Substitutions in a minibinder against heat shock protein 15

The target, heat shock protein 15 from Cardiobacteriaceae, has this sequence: MSDHDSVRLDQWLWAARFYKTRALAKAAIENGQVLVNDQRAKPARTLKPGDRLHIDKHGAQIYDLIVEKSEAKRVAAPVAQTYYQETADSIARRSELQAQQRAARELVQYPERRPDKRDRRQIRAFRHGGE

The starting binder, 66 residues long, has this sequence: DEEELKELLMILFRLYRYLQRMERYLRRTSGDEASRRAIRMLRRMQDIVQELINDVIEELERRRAQ

Predicted complex (target, then binder):
């Protein structure tokens, strides 16, 4: 562990695999999508272990985490996950939403069939005609 | 009926998204104590909406098991 490492926020986000490129990380920071300790930050902001990050990726992927390692090297995803500790609430909310989305897709779409157009026409005719 | 429950489910997912957008707006624009209280309320509302989504899913599953 290096006690002299000074890692820029944009580098760390890329290294930890939250963004595919450093330029994307920088744009996200500049758009206010990333907070350090509940405050907006510049891409050059240095991170240290214990800093709290709030990362709001578009599409409702929100991460609340604590920095564990201030590393600048982009590594494979399992190793990158050691760079931080996501809060239990953040994990639970994302996991629950994913499970709900999976279940909803199955329930809205019948396995081999969708409701046929005849059923929908009967409903429409009832509403329009009161027949 | 089942179609109305499916429509409700879609509405609840949209509501969850709007609550997230509102939370994001407040986190971006303010750091005062009133804003922090509003953010906590918005997160509670998100939890309630997730519970409602689960309730609708369970009811739809119950009806398919009959």
């Amino acid at each position: 562990m290096s006690d002299h490492d000074s890692v820029r926020l944009d580098q760390w986000l890329w290294a930890a695999r939250f963004y595919k490129t450093r330029a994307l990380a920088k744009a996200a920071i500049e758009n206010g999508q990333v907070l350090v300790n509940d405050q907006r930050a510049k891409p050059a902001r240095t991170l240290k272990p214990g800093d709290r990050l709030h990362i709001d990726k578009h599409g409702a992927q929100i991460y609340d985490l604590i920095v564990e390692k201030s590393e600048a090297k982009r590594v494979a995803a399992p190793v990158a996950q050691t760079y931080y500790q996501e809060t239990a609430d953040s994990i639970a909310r994302r996991s629950e939403l994913q499970a709900q989305q999976r279940a909803a897709r199955e329930l809205v779409q019948y396995p081999e069939r969708r409701p046929d157009k005849r059923d929908r026409r009967q409903i429409r005719a009832f509403r329009h005609g009161g027949e | 009926d089942e179609e109305e429950l499916k429509e409700l489910l879609m509405i609840l997912f949209r509501l969850y998204r709007y609550l997230q957008r509102m939370e994001r707006y407040l986190r971006r624009t303010s750091g005062d104590e009133a804003s922090r209280r509003a953010i906590r309320m918005l997160r509670r509302m998100q939890d309630i909406v997730q519970e409602l989504i689960n309730d609708v899913i369970e009811e739809l599953e119950r009806r398919r098991a009959q």

The site has two parts. A helical stretch of the target runs from the charged D89, R93 and E96 through L97, Q100 and Q101 to the nonpolar A103, A104 and L107. Nearby, strands carry L35, R52, H54, D56, I62 and D64, with G32, D38, R40 and A60 in loops. The binder's first helix reaches both parts, while its second lies mainly along the helical stretch.

All the structures and changes in binding described here are predictions of a computational model, not observations. Each step makes substitutions in the reference, meaning the best design so far, and is compared with it.

Step 1 combines L9Y and D47A. Binder L9, in the first helix, rests against target A104, and binder D47, in the second, forms a salt bridge with target R93. The pair is predicted to be very harmful, and the model cannot place the variant reliably. Tyrosine may be too large for the spot and alanine cannot pair with arginine, so either could be responsible.

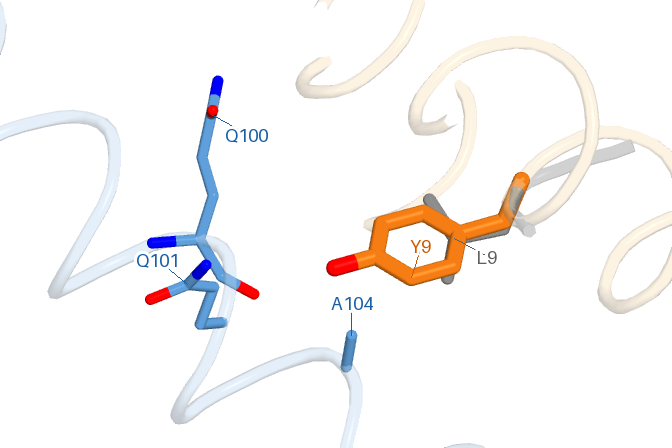
L9Y near target Q100, Q101 and A104, overlaid on the reference pose, with the old side chain gray, the new one orange and target residues blue. In every panel, a dashed line is a polar contact in that particular model; the description keeps to bonds found in a majority of the models.

Step 2 makes R43L and R64K, both in the second helix. Binder R43 forms salt bridges with target D64 and D89 and lies against R93, with a main-chain hydrogen bond to it. Binder R64 touches target L107. By the score the variant is far inferior, and its position on the target is uncertain. Lysine keeps its position positive, whereas leucine leaves two acidic groups without their partner, which makes R43L the likelier cause.

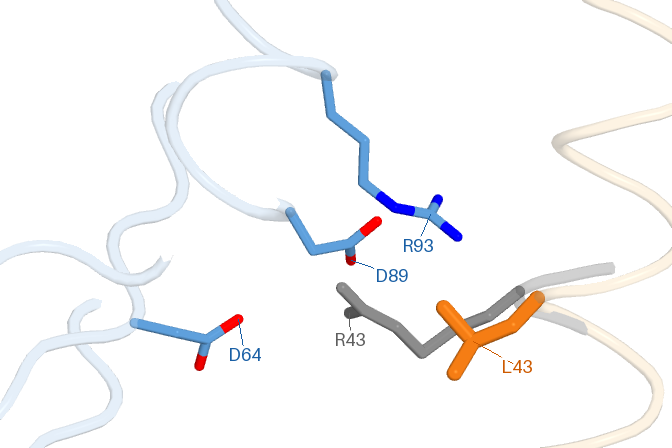
R43L with target D64, D89 and R93, overlaid on the reference pose.

Step 3 is E61R alone, reversing the charge of a second-helix residue that leans on target L107. This is predicted to be helpful, and the variant becomes the reference. The arginine only grazes target A103 and L107, so its contacts do not explain the gain.

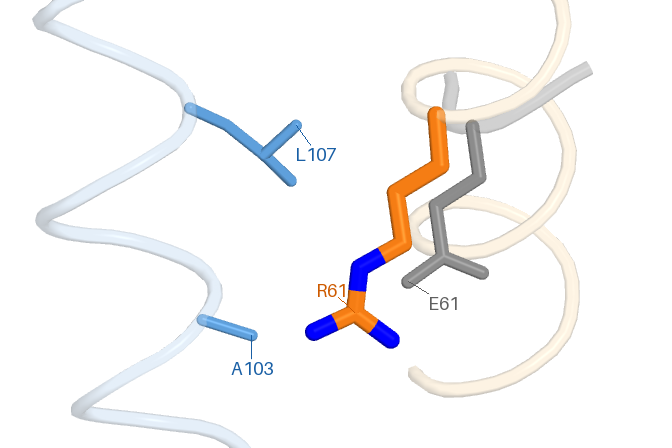
E61R beside target A103 and L107.

Step 4 pairs I53H with R64Y. Binder I53 lies against target Q100. In the new reference, binder R64 touches target L107 and Y110 and hydrogen bonds to the backbone of L107. The predicted effect is severely harmful, with no dependable binding arrangement. Histidine is more polar than isoleucine, and tyrosine is stiffer than arginine; either ring might fit badly.

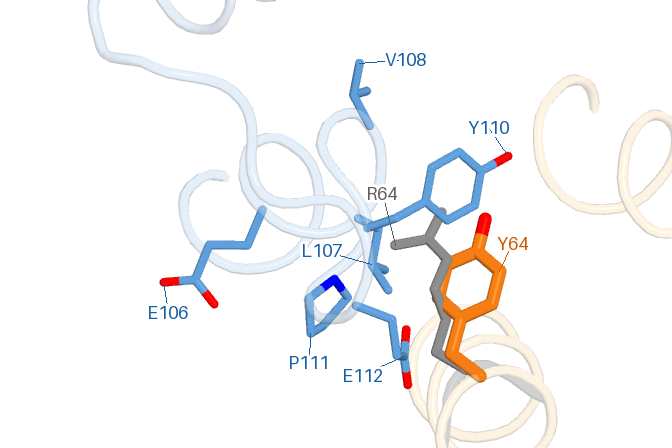
R64Y overlaid on the reference pose, with target E106, L107, V108, Y110, P111 and E112.

Step 5 makes only R64F, at that same contact with target L107 and Y110. The result is much inferior by the score. Phenylalanine still reaches L107, but the hydrogen bond and the Y110 contact disappear, and the binder moves on the target. A bulky, flat ring may be hard to accommodate here without displacing the helix.

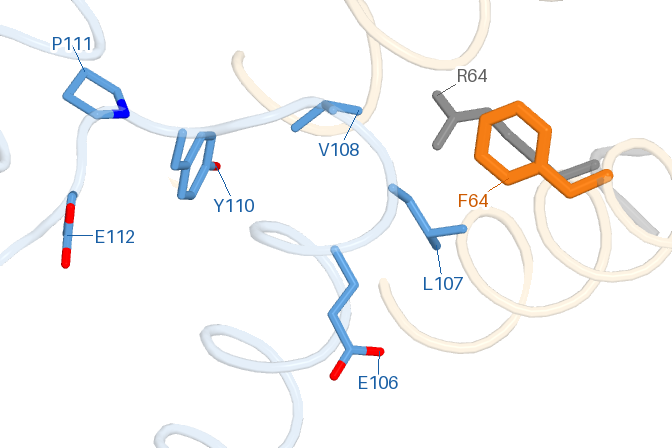
R64F with target E106, L107, V108, Y110, P111 and E112.

Step 6 introduces Y16S and D47S. Binder Y16, in the first helix, covers target L97, while D47 pairs with target R93. Together they are predicted to be very harmful, and no clear binding mode emerges. Serine is probably too short to cover the leucine and has no charge to offer the arginine, but the two losses cannot be separated.

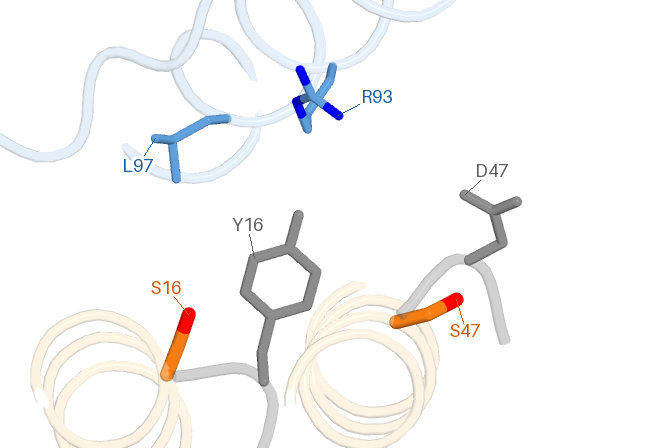
Y16S and D47S with target R93 and L97.

Step 7 combines R43L with N54Q. Binder R43 bridges target D64 and D89, and binder N54 hydrogen bonds to target E96 and Q100. The variant is far inferior by the score and cannot be docked with confidence. Glutamine keeps the amide, though its extra carbon could misalign the hydrogen bonds. Sharing this outcome with step 2 adds to the suspicion of R43L without isolating it.

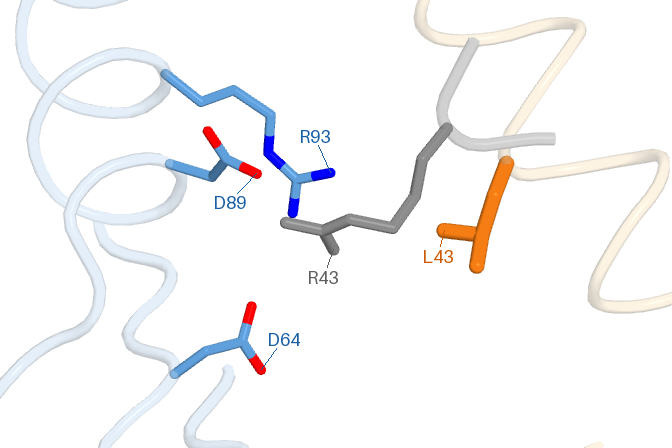
R43L facing target D64, D89 and R93.

Step 8 is R27Y, in the first helix. Binder R27 lies against target H54, on a strand, and hydrogen bonds to it. The substitution is predicted to be harmful. Tyrosine touches target L35 and H54 but makes no such bond, suggesting that extra nonpolar contact does not make up for the long, flexible donor.

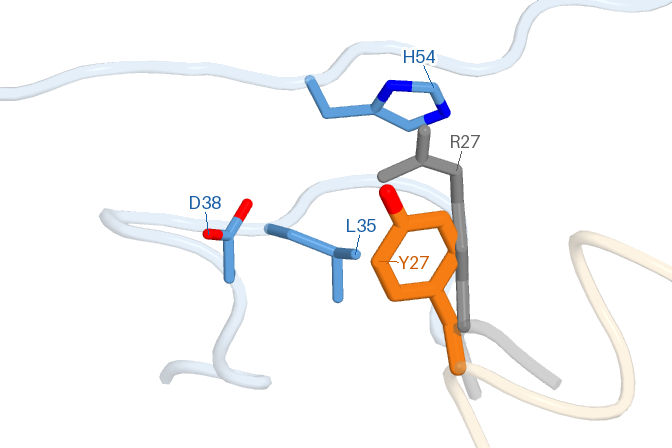
R27Y with target L35, D38 and H54.

Step 9 makes F13G and D47W. Binder F13, in the first helix, nestles among target L97, Q100, Q101 and A104, and D47 supplies the salt bridge to target R93. The score puts this variant far below the reference, and its placement is unresolved. Glycine removes the whole ring and tends to destabilize helices, while tryptophan puts neutral bulk where a charge was. Either could be enough.

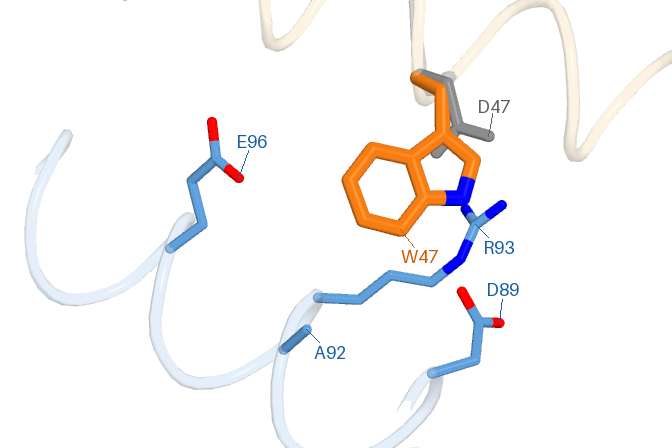
D47W overlaid on the reference pose, with target D89, A92, R93 and E96.

Step 10 brings together I57T and R64G. Binder I57, in the second helix, contacts target Q100, A103 and L107, and R64 meets L107 and Y110. The prediction is strongly harmful, with no trustworthy model of the complex. Both replacements are smaller and favor a helix less, so they plausibly leave the nonpolar patch around L107 poorly covered.

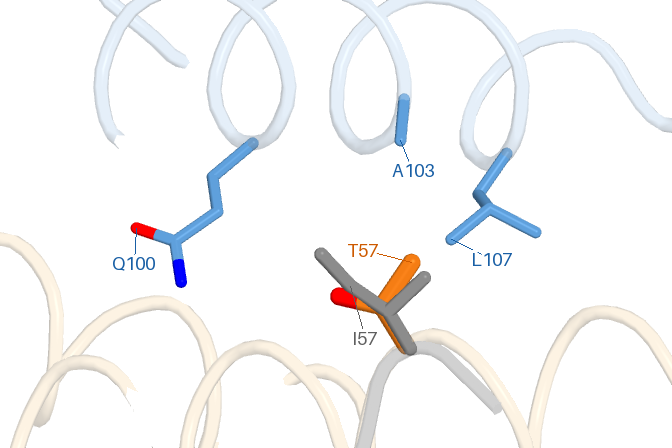
I57T overlaid on the reference pose, with target Q100, A103 and L107.

Step 11 makes K6H and R43E. Binder K6, early in the first helix, only brushes target L107 and Y110, whereas R43 sits between target D64 and D89. This design is greatly inferior by the score, and the model finds no convincing position for it. Glutamate could pair with target R93, but it would also face two aspartates, and that repulsion seems the likelier explanation.

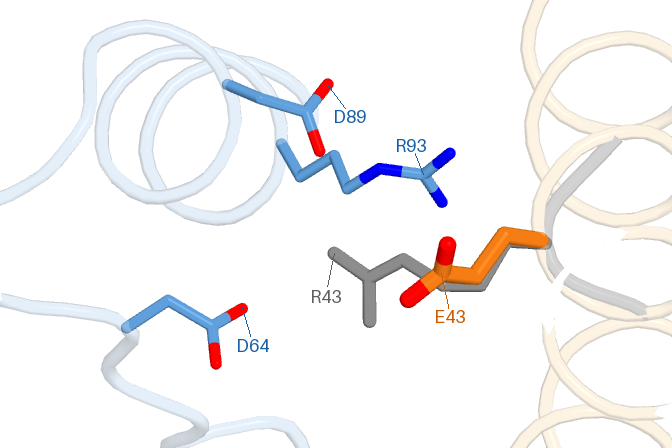
R43E overlaid on the reference pose, with target D64, D89 and R93.

Step 12 is F13Y, adding a hydroxyl to the ring that sits among target L97, Q100, Q101 and A104. It is predicted to be very harmful, and the binder no longer has a well-defined place. Since nothing else changes, the hydroxyl is implicated. The pocket may lack room for it, or may bury it without a hydrogen-bond partner.

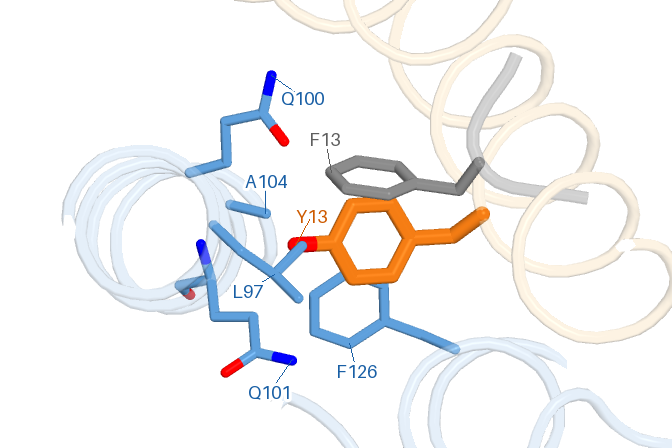
F13Y with target L97, Q100, Q101, A104 and F126.

Step 13 combines Q46M and Q50K in the second helix. Binder Q46 hydrogen bonds to target R93. Binder Q50 lies against target E96 and has a main-chain hydrogen bond to Q100. By the score the pair is far inferior, and the binding geometry is uncertain. Methionine is a poor hydrogen-bond partner, and lysine brings positive charge near R93; either may matter.

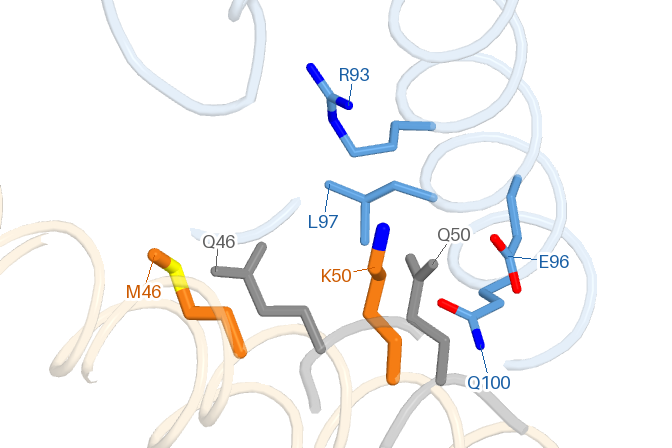
Q50K and Q46M with target R93, E96, L97 and Q100.

Step 14 makes M10Y and R27N in the first helix. Binder M10 has no consistent contact with the target, while R27 hydrogen bonds to target H54. The combination is predicted to be very harmful. Y10 reaches target F126, and N27 touches L35 but loses H54. Elsewhere, binder Q20 bonds to the backbone of target G59 and binder R28 meets N31, while binder R64 loses Y110. The new contacts apparently do not compensate; asparagine may be too short, though M10Y could also contribute.

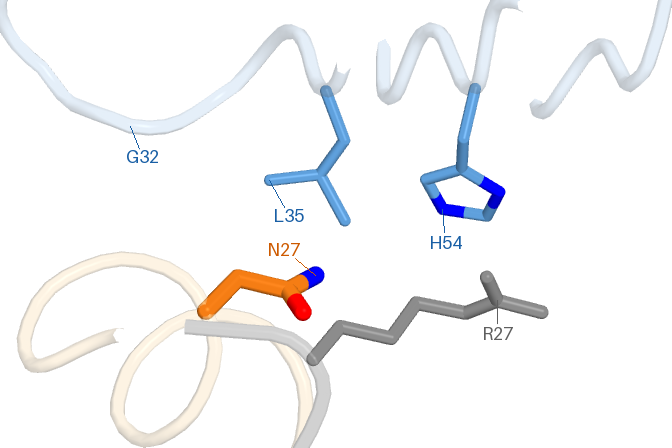
R27N with target G32, L35 and H54.

Step 15 pairs E33G with Q50L. Binder E33, in the second helix, makes no lasting target contact, and Q50 lies by target E96 and Q100. The variant is far superior by the score and becomes the reference. G33 remains off the interface, while L50 rests against target R93 and keeps the main-chain bond to Q100. Binder R17 gains a salt bridge with target D56, and binder Q20 touches I62 and bonds to the backbone of A60. In exchange, binder R27 and R28 lose hydrogen bonds to target H54 and R40, and binder R64 loses Y110.

Leucine favors helices and may suit the hydrocarbon stretches of the surrounding target side chains. Glycine could also alter how the binder's helices sit together, so the credit belongs to the pair.

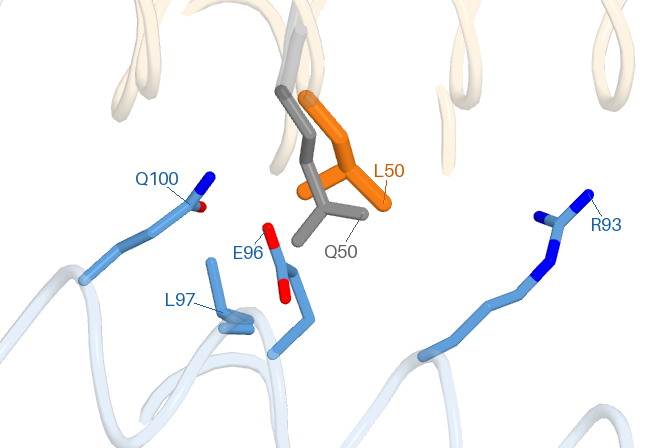
Q50L with target R93, E96, L97 and Q100.

Step 16 is L50P, replacing the leucine that now rests on target R93. The model predicts it to be highly harmful. The main-chain bond to target Q100 survives, but the R93 contact goes and the binder sits differently. Binder Q20 loses its bond to target A60, and binder R24 loses its bond to G32 and its contact with D56. Proline probably distorts the second helix, with effects that reach the first.

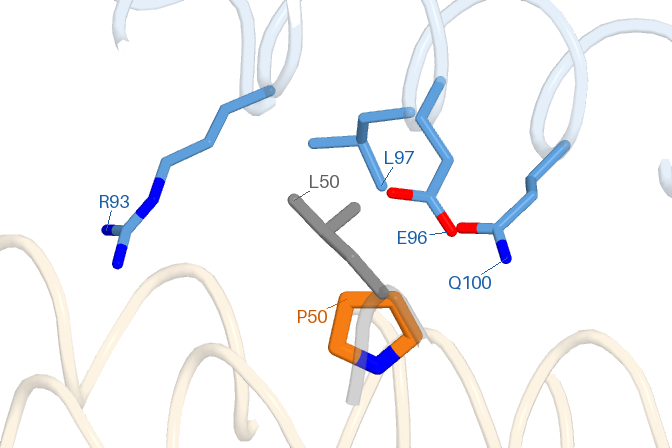
L50P with target R93, E96, L97 and Q100.

Step 17 makes R28M and R64I. Binder R28, in the first helix, touches target G32, L35 and R40, bringing two positive charges together. Binder R64 touches target L107 and bonds to the backbone of L107 and Y110. The pair is predicted to be helpful and is carried forward as the reference. M28 keeps contact with L35 and R40, presumably without the repulsion. I64 keeps L107 and gives up the hydrogen bonds, which are therefore not indispensable here. Which substitution brings the gain is unknown.

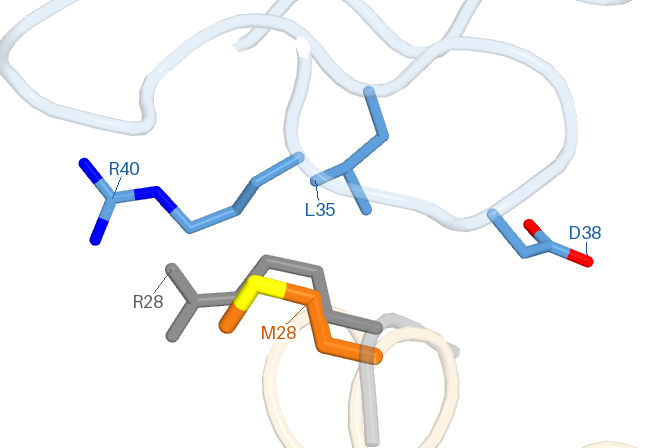
R28M with target L35, D38 and R40, the earlier binder overlaid on the new pose.

Step 18 combines L9F and D47G, changing the binder residues that meet target A104 and R93 respectively. The outcome is far inferior by the score, with no reliable placement. As in step 1, a larger ring at position 9 accompanies the loss of the salt bridge, so crowding and lost charge remain entangled.

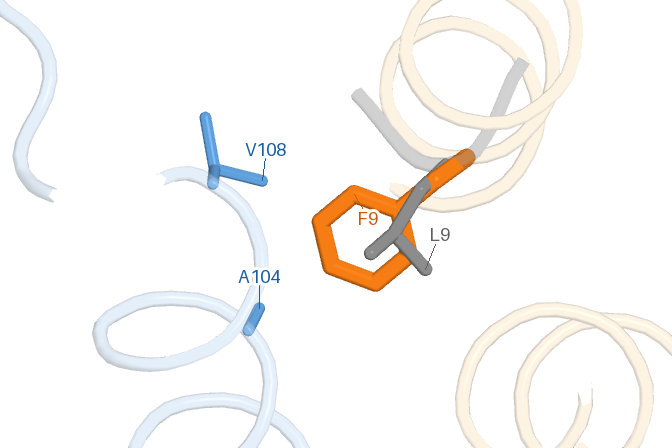
L9F overlaid on the reference pose, with target A104 and V108.

Step 19 makes F13M and Q20E. Binder F13 fills the space among target L97, Q100, Q101 and A104, and binder Q20 touches target A60 and I62 and bonds to the backbone of A60. A large harmful effect is predicted. M13 retains only Q101 and E20 only I62. Binder R17 loses target D56 and A60, although binder R27 is no longer near the positive R52. Methionine seems to fill the pocket poorly, and a charged glutamate cannot donate a hydrogen bond as glutamine does.

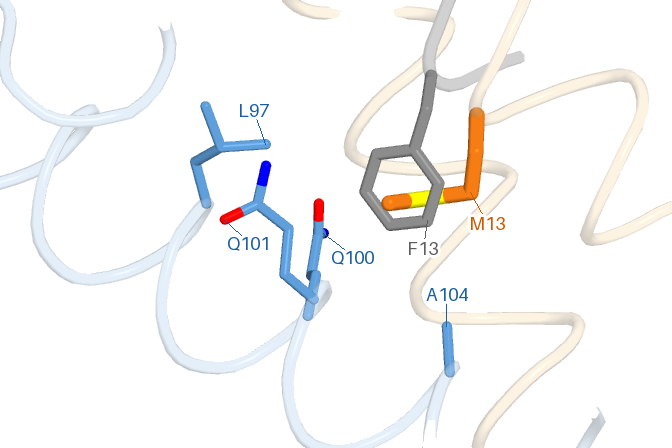
F13M with target L97, Q100, Q101 and A104.

The best design overall is the reference from step 17, carrying R28M, E33G, Q50L, E61R and R64I. It is far superior to the start by the score, and its interface is modelled with confidence. Its sequence is: DEEELKELLMILFRLYRYLQRMERYLRMTSGDGASRRAIRMLRRMQDIVLELINDVIEELRRRIAQ

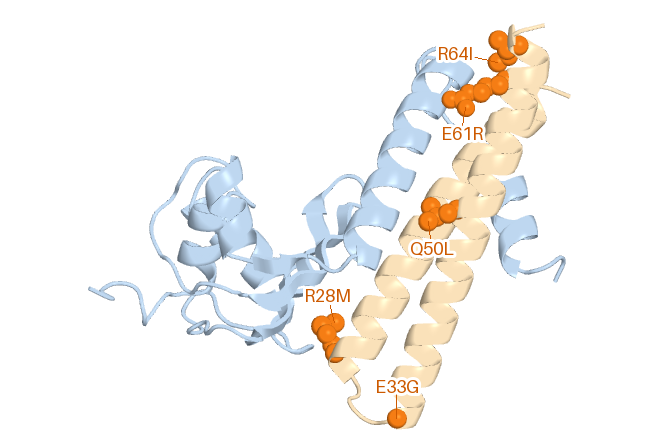
The whole final complex, with the target pale blue, the binder pale orange and the side chains that differ from the start as orange spheres.

Along the target's helix, the predictions favor phenylalanine at binder position 13, where even an added hydroxyl is costly. Around it, binder L9 and Y16 cover target A104 and L97, while the aliphatic I53, I57, L60 and I64 line the surface from target Q100 to L107. Leucine is favored at binder position 50, at least alongside G33, and arginine is preferred to glutamate at 61.

The polar parts of the site appear to want matching partners: binder R43 for target D64 and D89, binder D47 and Q46 for target R93, and binder N54 for target E96 and Q100. Every variant altering one of these is predicted to be very harmful, though each also carries a second substitution. Across the strands and loops, the favored design offers R17 and R24 to target D56, the Q20 amide to the backbone of A60, R27 to D38 and H54, and a neutral M28 to L35 and R40.

The predictions argue most directly against tyrosine at binder positions 13 and 27, phenylalanine at 64 and proline at 50. More tentatively, they argue against removing the charges at 43 and 47, enlarging position 9, or placing a positive side chain beside target R40.